# Mutating a nanobody against an Asaia SMP-30/gluconolactonase/LRE family protein

The target, an SMP-30/gluconolactonase/LRE family protein from Asaia, possibly a single domain of it: MHPALIVVDIANGTQRRILADTIPVMPRRGFLAVLDGRASRYDPDHPTMAQAGANGIGLSADQQTLFWQPLTSRELYSAPTTVLADPKATETEIEFSVKDEGEAGMGDGMATAPDGRLFLTDIERHGILVRAPDGTISVVAHDPRLIAPDGLAYSNNTLYATIGQWSRQPAFHGGVNKEQRPWLLVRIAVPPPAP

The starting nanobody, numbered sequentially like the target: DVQLVESGGGSVQAGGSLRLSCAASGRTLDISAMAWFRQAPGKEREFVVAIDLRTGKPSYADSVKGRFTISVDNAKDTVYLQMNSLKPEDTAVYYCAALSERRRTGRSSMYWGLGTQVTVSS

Predicted complex (target, then binder):
Amino acid sequence: MHPALIVVDIANGTQRRILADTIPVMPRRGFLAVLDGRASRYDPDHPTMAQAGANGIGLSADQQTLFWQPLTSRELYSAPTTVLADPKATETEIEFSVKDEGEAGMGDGMATAPDGRLFLTDIERHGILVRAPDGTISVVAHDPRLIAPDGLAYSNNTLYATIGQWSRQPAFHGGVNKEQRPWLLVRIAVPPPAP
Amino acid sequence: DVQLVESGGGSVQAGGSLRLSCAASGRTLDISAMAWFRQAPGKEREFVVAIDLRTGKPSYADSVKGRFTISVDNAKDTVYLQMNSLKPEDTAVYYCAALSERRRTGRSSMYWGLGTQVTVSS
């Protein structure tokens, strides 16, 4: 497995792998997640979670910052889009452009609002977080029915989240399928930004 | 955990040379790359040069290629920037940066020095 970010020039179809095998895109070694009340790497006879690198991505409202998270990590990273998209930028220049934004939960999906807020799924805690433009993180939603929320979209003061239940698949429960029909798309009203 | 101290800045006439140093101290064994950035008054901080300490491979911004050279002192965690053929547009505060990667924890951090002034007069 060689995690990376992939940059595609849509106009000419060229692509580049950047940050390949670097810490900001790699899974955290020895990562343990608590999913539906169960530690995922605690079953030595049935390893319950593949290590997965960079997964969720989100673009800031002004399109100057890309955010991303490795799936098996609680760390949020960012970098300037101008550096990431520059085909002349060297690997080391790109590495120096990456900011460690700190812990933001174990996230899968992201969405941005025009006001600069970044919304993140929080798989371990059955919730949705918001990161304010100053970097502070708070909870927008917490509900036991938010089981492995994986996709997010934002429109008109509303979040839309897909509830994929991947944490209830047999691999996470000793071979027993705990998924419950139906799969959900939920709407979550979001307060307007503070003045 | 890592402290960076720049030195060697000063004033020089256009066409002249300066040599900057950046000494790293503290937890230096985890440093994987070092770089120089610069910031002129009223401008954004910009990349100048980096060196991958694992491979020794440098990377230069186009604006300084051929005029600036980065090097590393063996076993002392010090990088140098030799600046030749200096131009007035090279006037800036020059900042040293270090990328620290702790493989045991899977964490990375970036450290910055306080900067050293370089002034190039015509």

Every structure and outcome here was computed, and none was measured.

## Step 1: Position 101

Mutating the binder's glutamate 101 to valine produced weaker predicted binding. In CDR3, Glu101 lay against the target's Ile23 and near the similarly charged Glu95. Valine kept the Ile23 contact and removed the apparent repulsion, so the contacts did not explain the loss. The mutation was dropped.

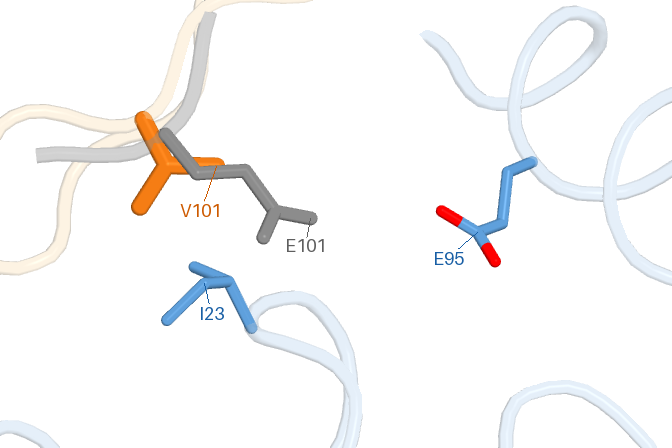
Glutamate 101 to valine near target Ile23 and Glu95, with the old side chain gray, the new one orange and target residues blue. Only one of the repeated predictions is pictured each time, with dashes for its possible hydrogen bonds; a bond that most other predictions lack is treated as absent in the text.

## Step 2: Position 99

With leucine 99 to lysine in CDR3, the binder's predicted hold loosened. Leucine had nestled against the target's Glu95 and Phe96. Lysine still touched Phe96 and formed a salt bridge with Glu95, but this probably did not repay the cost of putting a charge beside an aromatic ring. Leucine stayed.

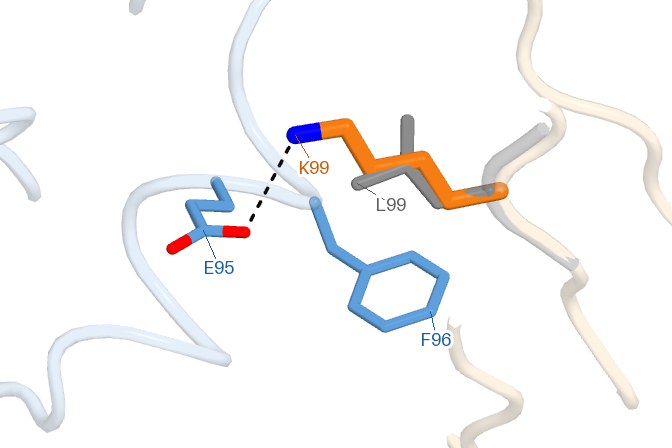
Leucine 99 to lysine, with target Glu95 and Phe96.

## Step 3: Positions 50 and 59

The short version for alanine 50 to valine plus serine 59 to asparagine: likely much worse binding. In CDR2, Ala50 had touched the target's Thr92 and Phe96, while Ser59 hydrogen-bonded to Thr90. The rejected double mutant could not be placed reliably on the target. Crowding was plausible, but neither mutation could be blamed individually.

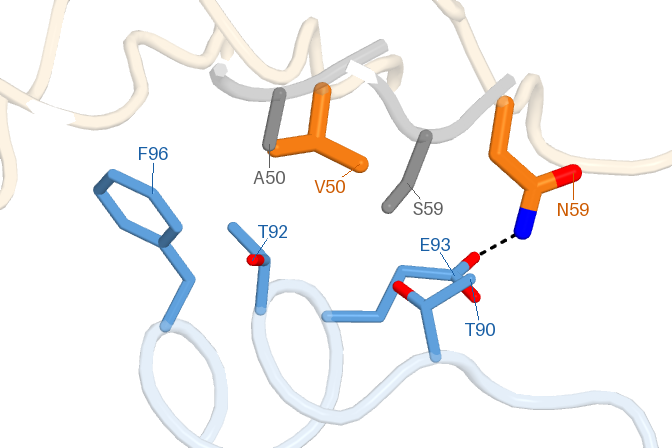
Alanine 50 to valine and serine 59 to asparagine, with target Thr90, Thr92, Glu93 and Phe96.

## Step 4: Position 59

Serine 59 to glutamine, on its own, produced far weaker predicted binding. Serine's close contact with the target's Thr90 again gave way to an uncertain binding arrangement. Glutamine can also form hydrogen bonds, but it may have been too long for this spot. The parent sequence remained the starting design.

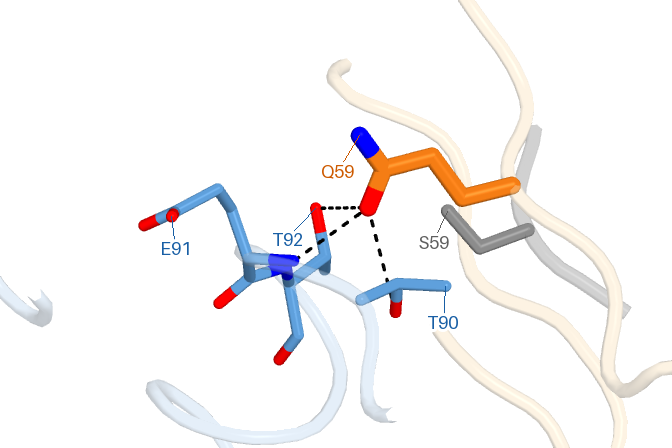
Serine 59 to glutamine, with target Thr90, Glu91 and Thr92.

## Step 5: Position 32

With serine 32 to lysine in CDR1, the modelled grip tightened. Serine had made no consistent contact, whereas lysine reached the target's Glu95 and formed a salt bridge. Unlike step 2, this added a charge pair without replacing a hydrophobic contact, which may explain the gain. Lys32 joined the parent sequence.

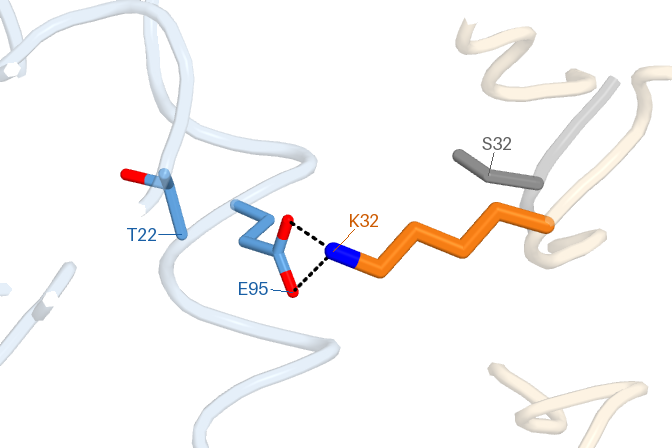
Serine 32 to lysine, with target Thr22 and Glu95.

## Step 6: Position 97

For alanine 97 to proline, the verdict was likely no change in binding. Both residues, at the base of CDR3, rested against the target's Phe96. Proline's compact, nonpolar ring apparently did the same job as alanine's methyl group, and alanine was retained.

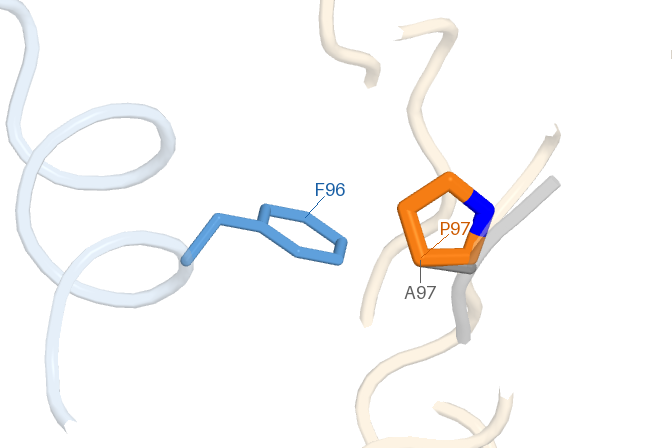
Alanine 97 to proline, with target Phe96.

## Step 7: Position 105

What threonine 105 to valine produced was tighter predicted binding. This CDR3 mutation swapped a hydroxyl for a methyl group while preserving the branched shape. Both residues only grazed the target's Arg29, leaving the gain unexplained by contacts. Val105 was carried forward.

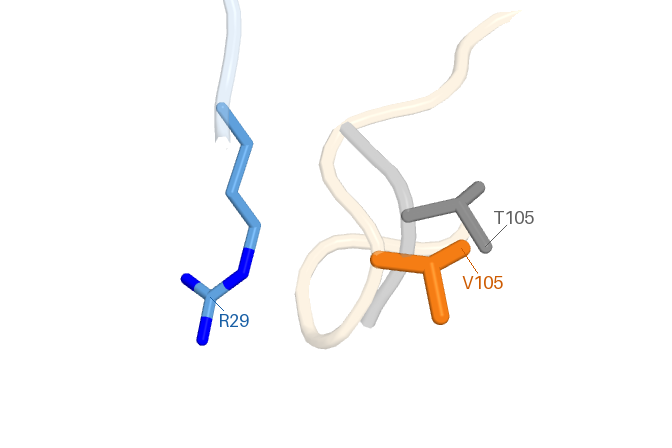
Threonine 105 to valine, with target Arg29.

## Step 8: Positions 108 and 110

With serine 108 to histidine and methionine 110 to valine, both in CDR3, the predicted hold strengthened. Serine had touched only the target's Ile23. Histidine lay against Ile23, Pro24 and Val98 and hydrogen-bonded to the backbone of Glu95 and Val98. Valine preserved methionine's contact with the target's Phe96.

Nearby, binder Arg103 gained a contact with target Ile23, while binder Arg104 lost a backbone hydrogen bond to target Arg29. Histidine's broader reach offered a plausible explanation, but the mutations were never tested separately. Both entered the parent sequence.

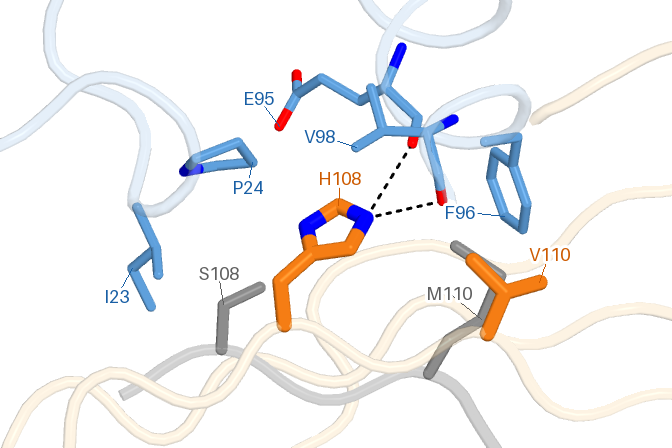
Serine 108 to histidine and methionine 110 to valine, with target Ile23, Pro24, Glu95, Phe96 and Val98.

## Step 9: Position 99

Leucine 99 to proline came out as likely much worse for binding and was discarded. Where leucine had covered the target's Glu95 and Phe96, the mutant gave no trustworthy arrangement. Proline is shorter and constrains the backbone, so it may have distorted CDR3. Together with step 2, this suggested a need for leucine's nonpolar reach.

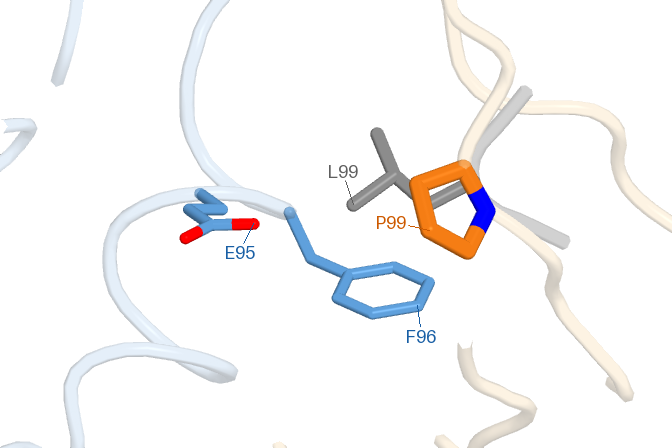
Leucine 99 to proline, with target Glu95 and Phe96.

## Step 10: Position 59

Serine 59 to alanine left predicted binding essentially unaltered. In the current parent sequence, serine touched the target's Thr90 without its earlier hydrogen bond, and alanine did likewise. Given the glutamine result, small size seemed to matter more than the hydroxyl. Serine stayed.

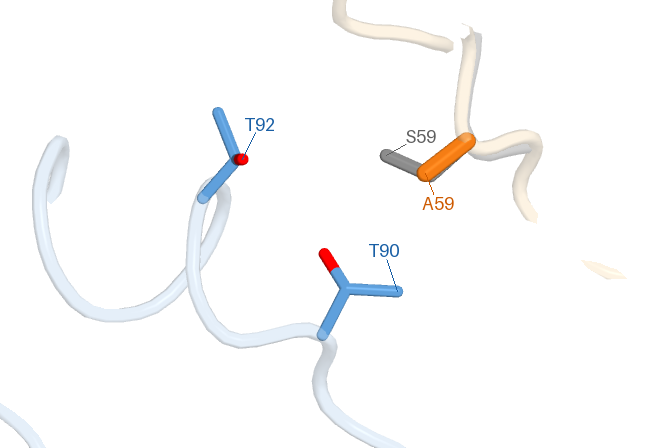
Serine 59 to alanine, with target Thr90 and Thr92.

## Step 11: Position 103

With arginine 103 to tyrosine in CDR3, the computed hold was about the same. Arginine had leaned on the target's Ile23 and hydrogen-bonded to the backbone of Asp21. Tyrosine kept only the Ile23 contact, hinting that the bond was dispensable or that the ring compensated. It was not adopted.

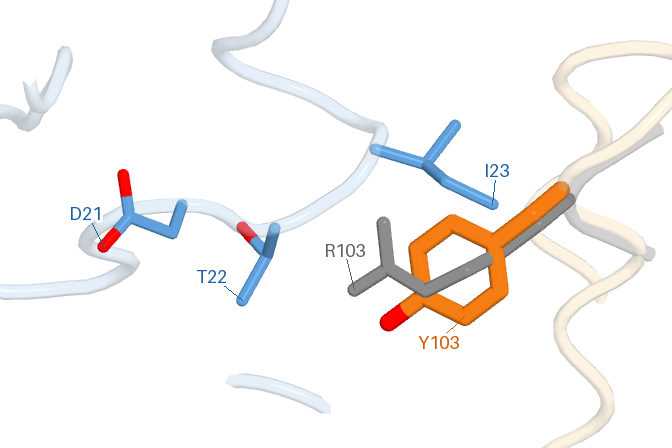
Arginine 103 to tyrosine, with target Asp21, Thr22 and Ile23.

## Step 12: Position 107

The short version for arginine 107 to lysine: likely no change in binding. This CDR3 arginine had only brushed the target's Ile23 and Asp100. Lysine formed a salt bridge with Asp100, but binder Arg103 lost its hydrogen bond to target Asp21. The effects may have cancelled, or both been minor. Arginine remained.

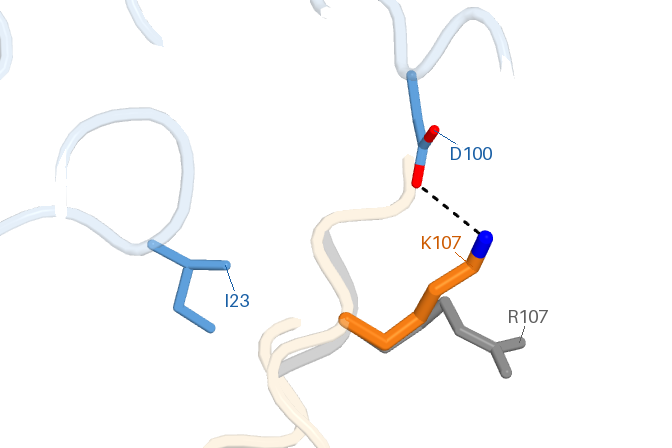
Arginine 107 to lysine, with target Ile23 and Asp100.

## Step 13: Position 103

What arginine 103 to methionine produced was much the same predicted binding. Like tyrosine, methionine kept the contact with the target's Ile23 and gave up the bond to Asp21. All three side chains offered nonpolar surface to Ile23, which may have been sufficient. The parent sequence kept arginine.

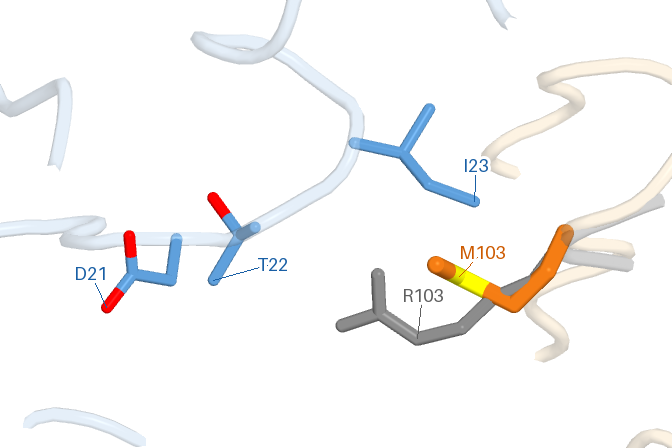
Arginine 103 to methionine, with target Asp21, Thr22 and Ile23.

## Step 14: Position 105

With valine 105 to isoleucine, the modelled grip hardly moved. By now, Val105 hydrogen-bonded through its backbone to the target's Arg28, and isoleucine did too. The extra carbon found no new contact, and valine stayed.

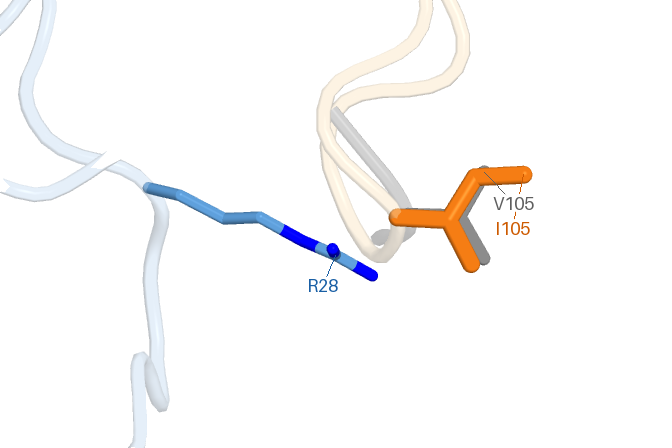
Valine 105 to isoleucine, with target Arg28.

## Step 15: Positions 33 and 105

For alanine 33 to leucine plus valine 105 to tryptophan, the verdict was likely similar binding. In CDR1, leucine extended alanine's contact with the target's Phe96 to include Thr92 and Glu95. Tryptophan kept the backbone bond to target Arg28, while the binder's framework Asp62 lost its salt bridge with target Lys88. Gains and losses may have balanced, and neither mutation was kept.

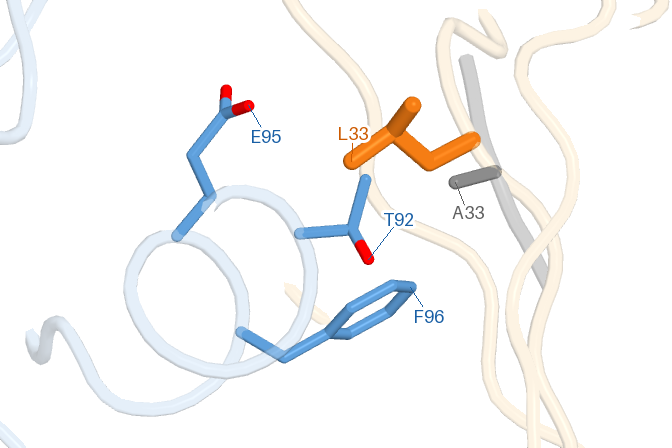
Alanine 33 to leucine, with target Thr92, Glu95 and Phe96.

## Step 16: Position 108

Histidine 108 to tyrosine produced no clear shift in predicted binding. Tyrosine preserved the contacts with the target's Ile23, Pro24 and Val98 and the hydrogen bond to Glu95's backbone, but lost the one to Val98. Binder Glu101 gained a bond to target Ile23's backbone, and binder Asp62 lost its bridge to target Lys88. Either ring seemed to suit the site, so histidine remained.

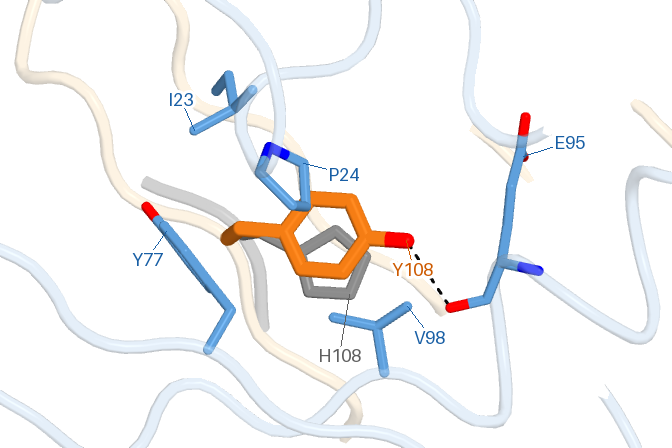
Histidine 108 to tyrosine, with target Ile23, Pro24, Tyr77, Glu95 and Val98.

## Step 17: Position 110

With valine 110 to glutamate, the predicted hold loosened sharply. Valine, like methionine before it, had sat against the target's Phe96. Glutamate lost that contact and only skimmed the target's Val98 and Lys99. A carboxylate was probably a poor match for this hydrophobic patch, and it was rejected.

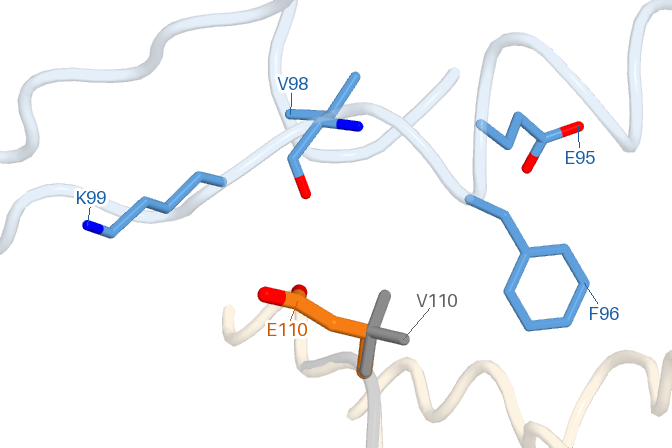
Valine 110 to glutamate, with target Glu95, Phe96, Val98 and Lys99.

## The resulting design

The best design emerged at step 8 and carried Lys32, Val105, His108 and Val110. Its interface was modelled with confidence, and its predicted binding was far better than the starting nanobody's.

Its sequence: DVQLVESGGGSVQAGGSLRLSCAASGRTLDIKAMAWFRQAPGKEREFVVAIDLRTGKPSYADSVKGRFTISVDNAKDTVYLQMNSLKPEDTAVYYCAALSERRRVGRHSVYWGLGTQVTVSS

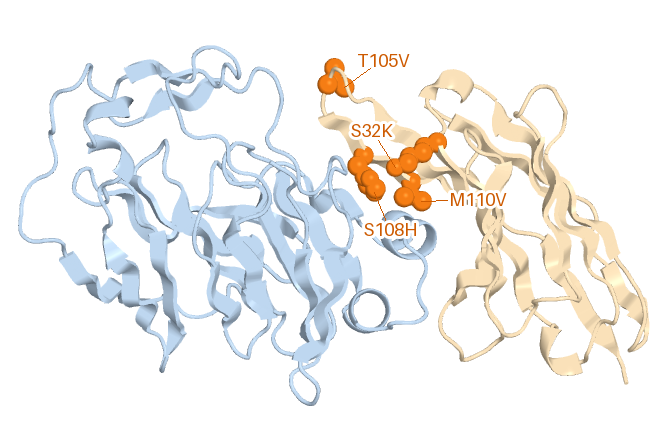
The final complex, with the target pale blue, the binder pale orange and side chains that differ from the start as orange spheres.

## What this target wants from a binder

The predictions favored a nonpolar cradle for the target's helical Phe96, built from binder Ala33, Ala35, Phe37, Ala97, Leu99 and Val110. Along the same helix, binder Phe47 met Glu93 and Ala50 met Thr92, while lysine at binder position 32 supplied a positive partner for Glu95.

They also favored a hydrogen-bonding ring at binder position 108, histidine or tyrosine, spanning the target's Ile23, Pro24 and Val98, and a small residue at 59 beside target Thr90. Valine was preferred to threonine at binder position 105, and glutamate to valine at 101, both for unclear reasons. Positions 103 and 107 tolerated the alternatives tried.

The changes to avoid, according to the predictions, were lysine or proline at binder position 99, glutamate at 110, glutamine at 59, and enlarging 50 and 59 together. A new salt bridge helped predicted binding only where it left the hydrophobic cradle and the other contacts intact.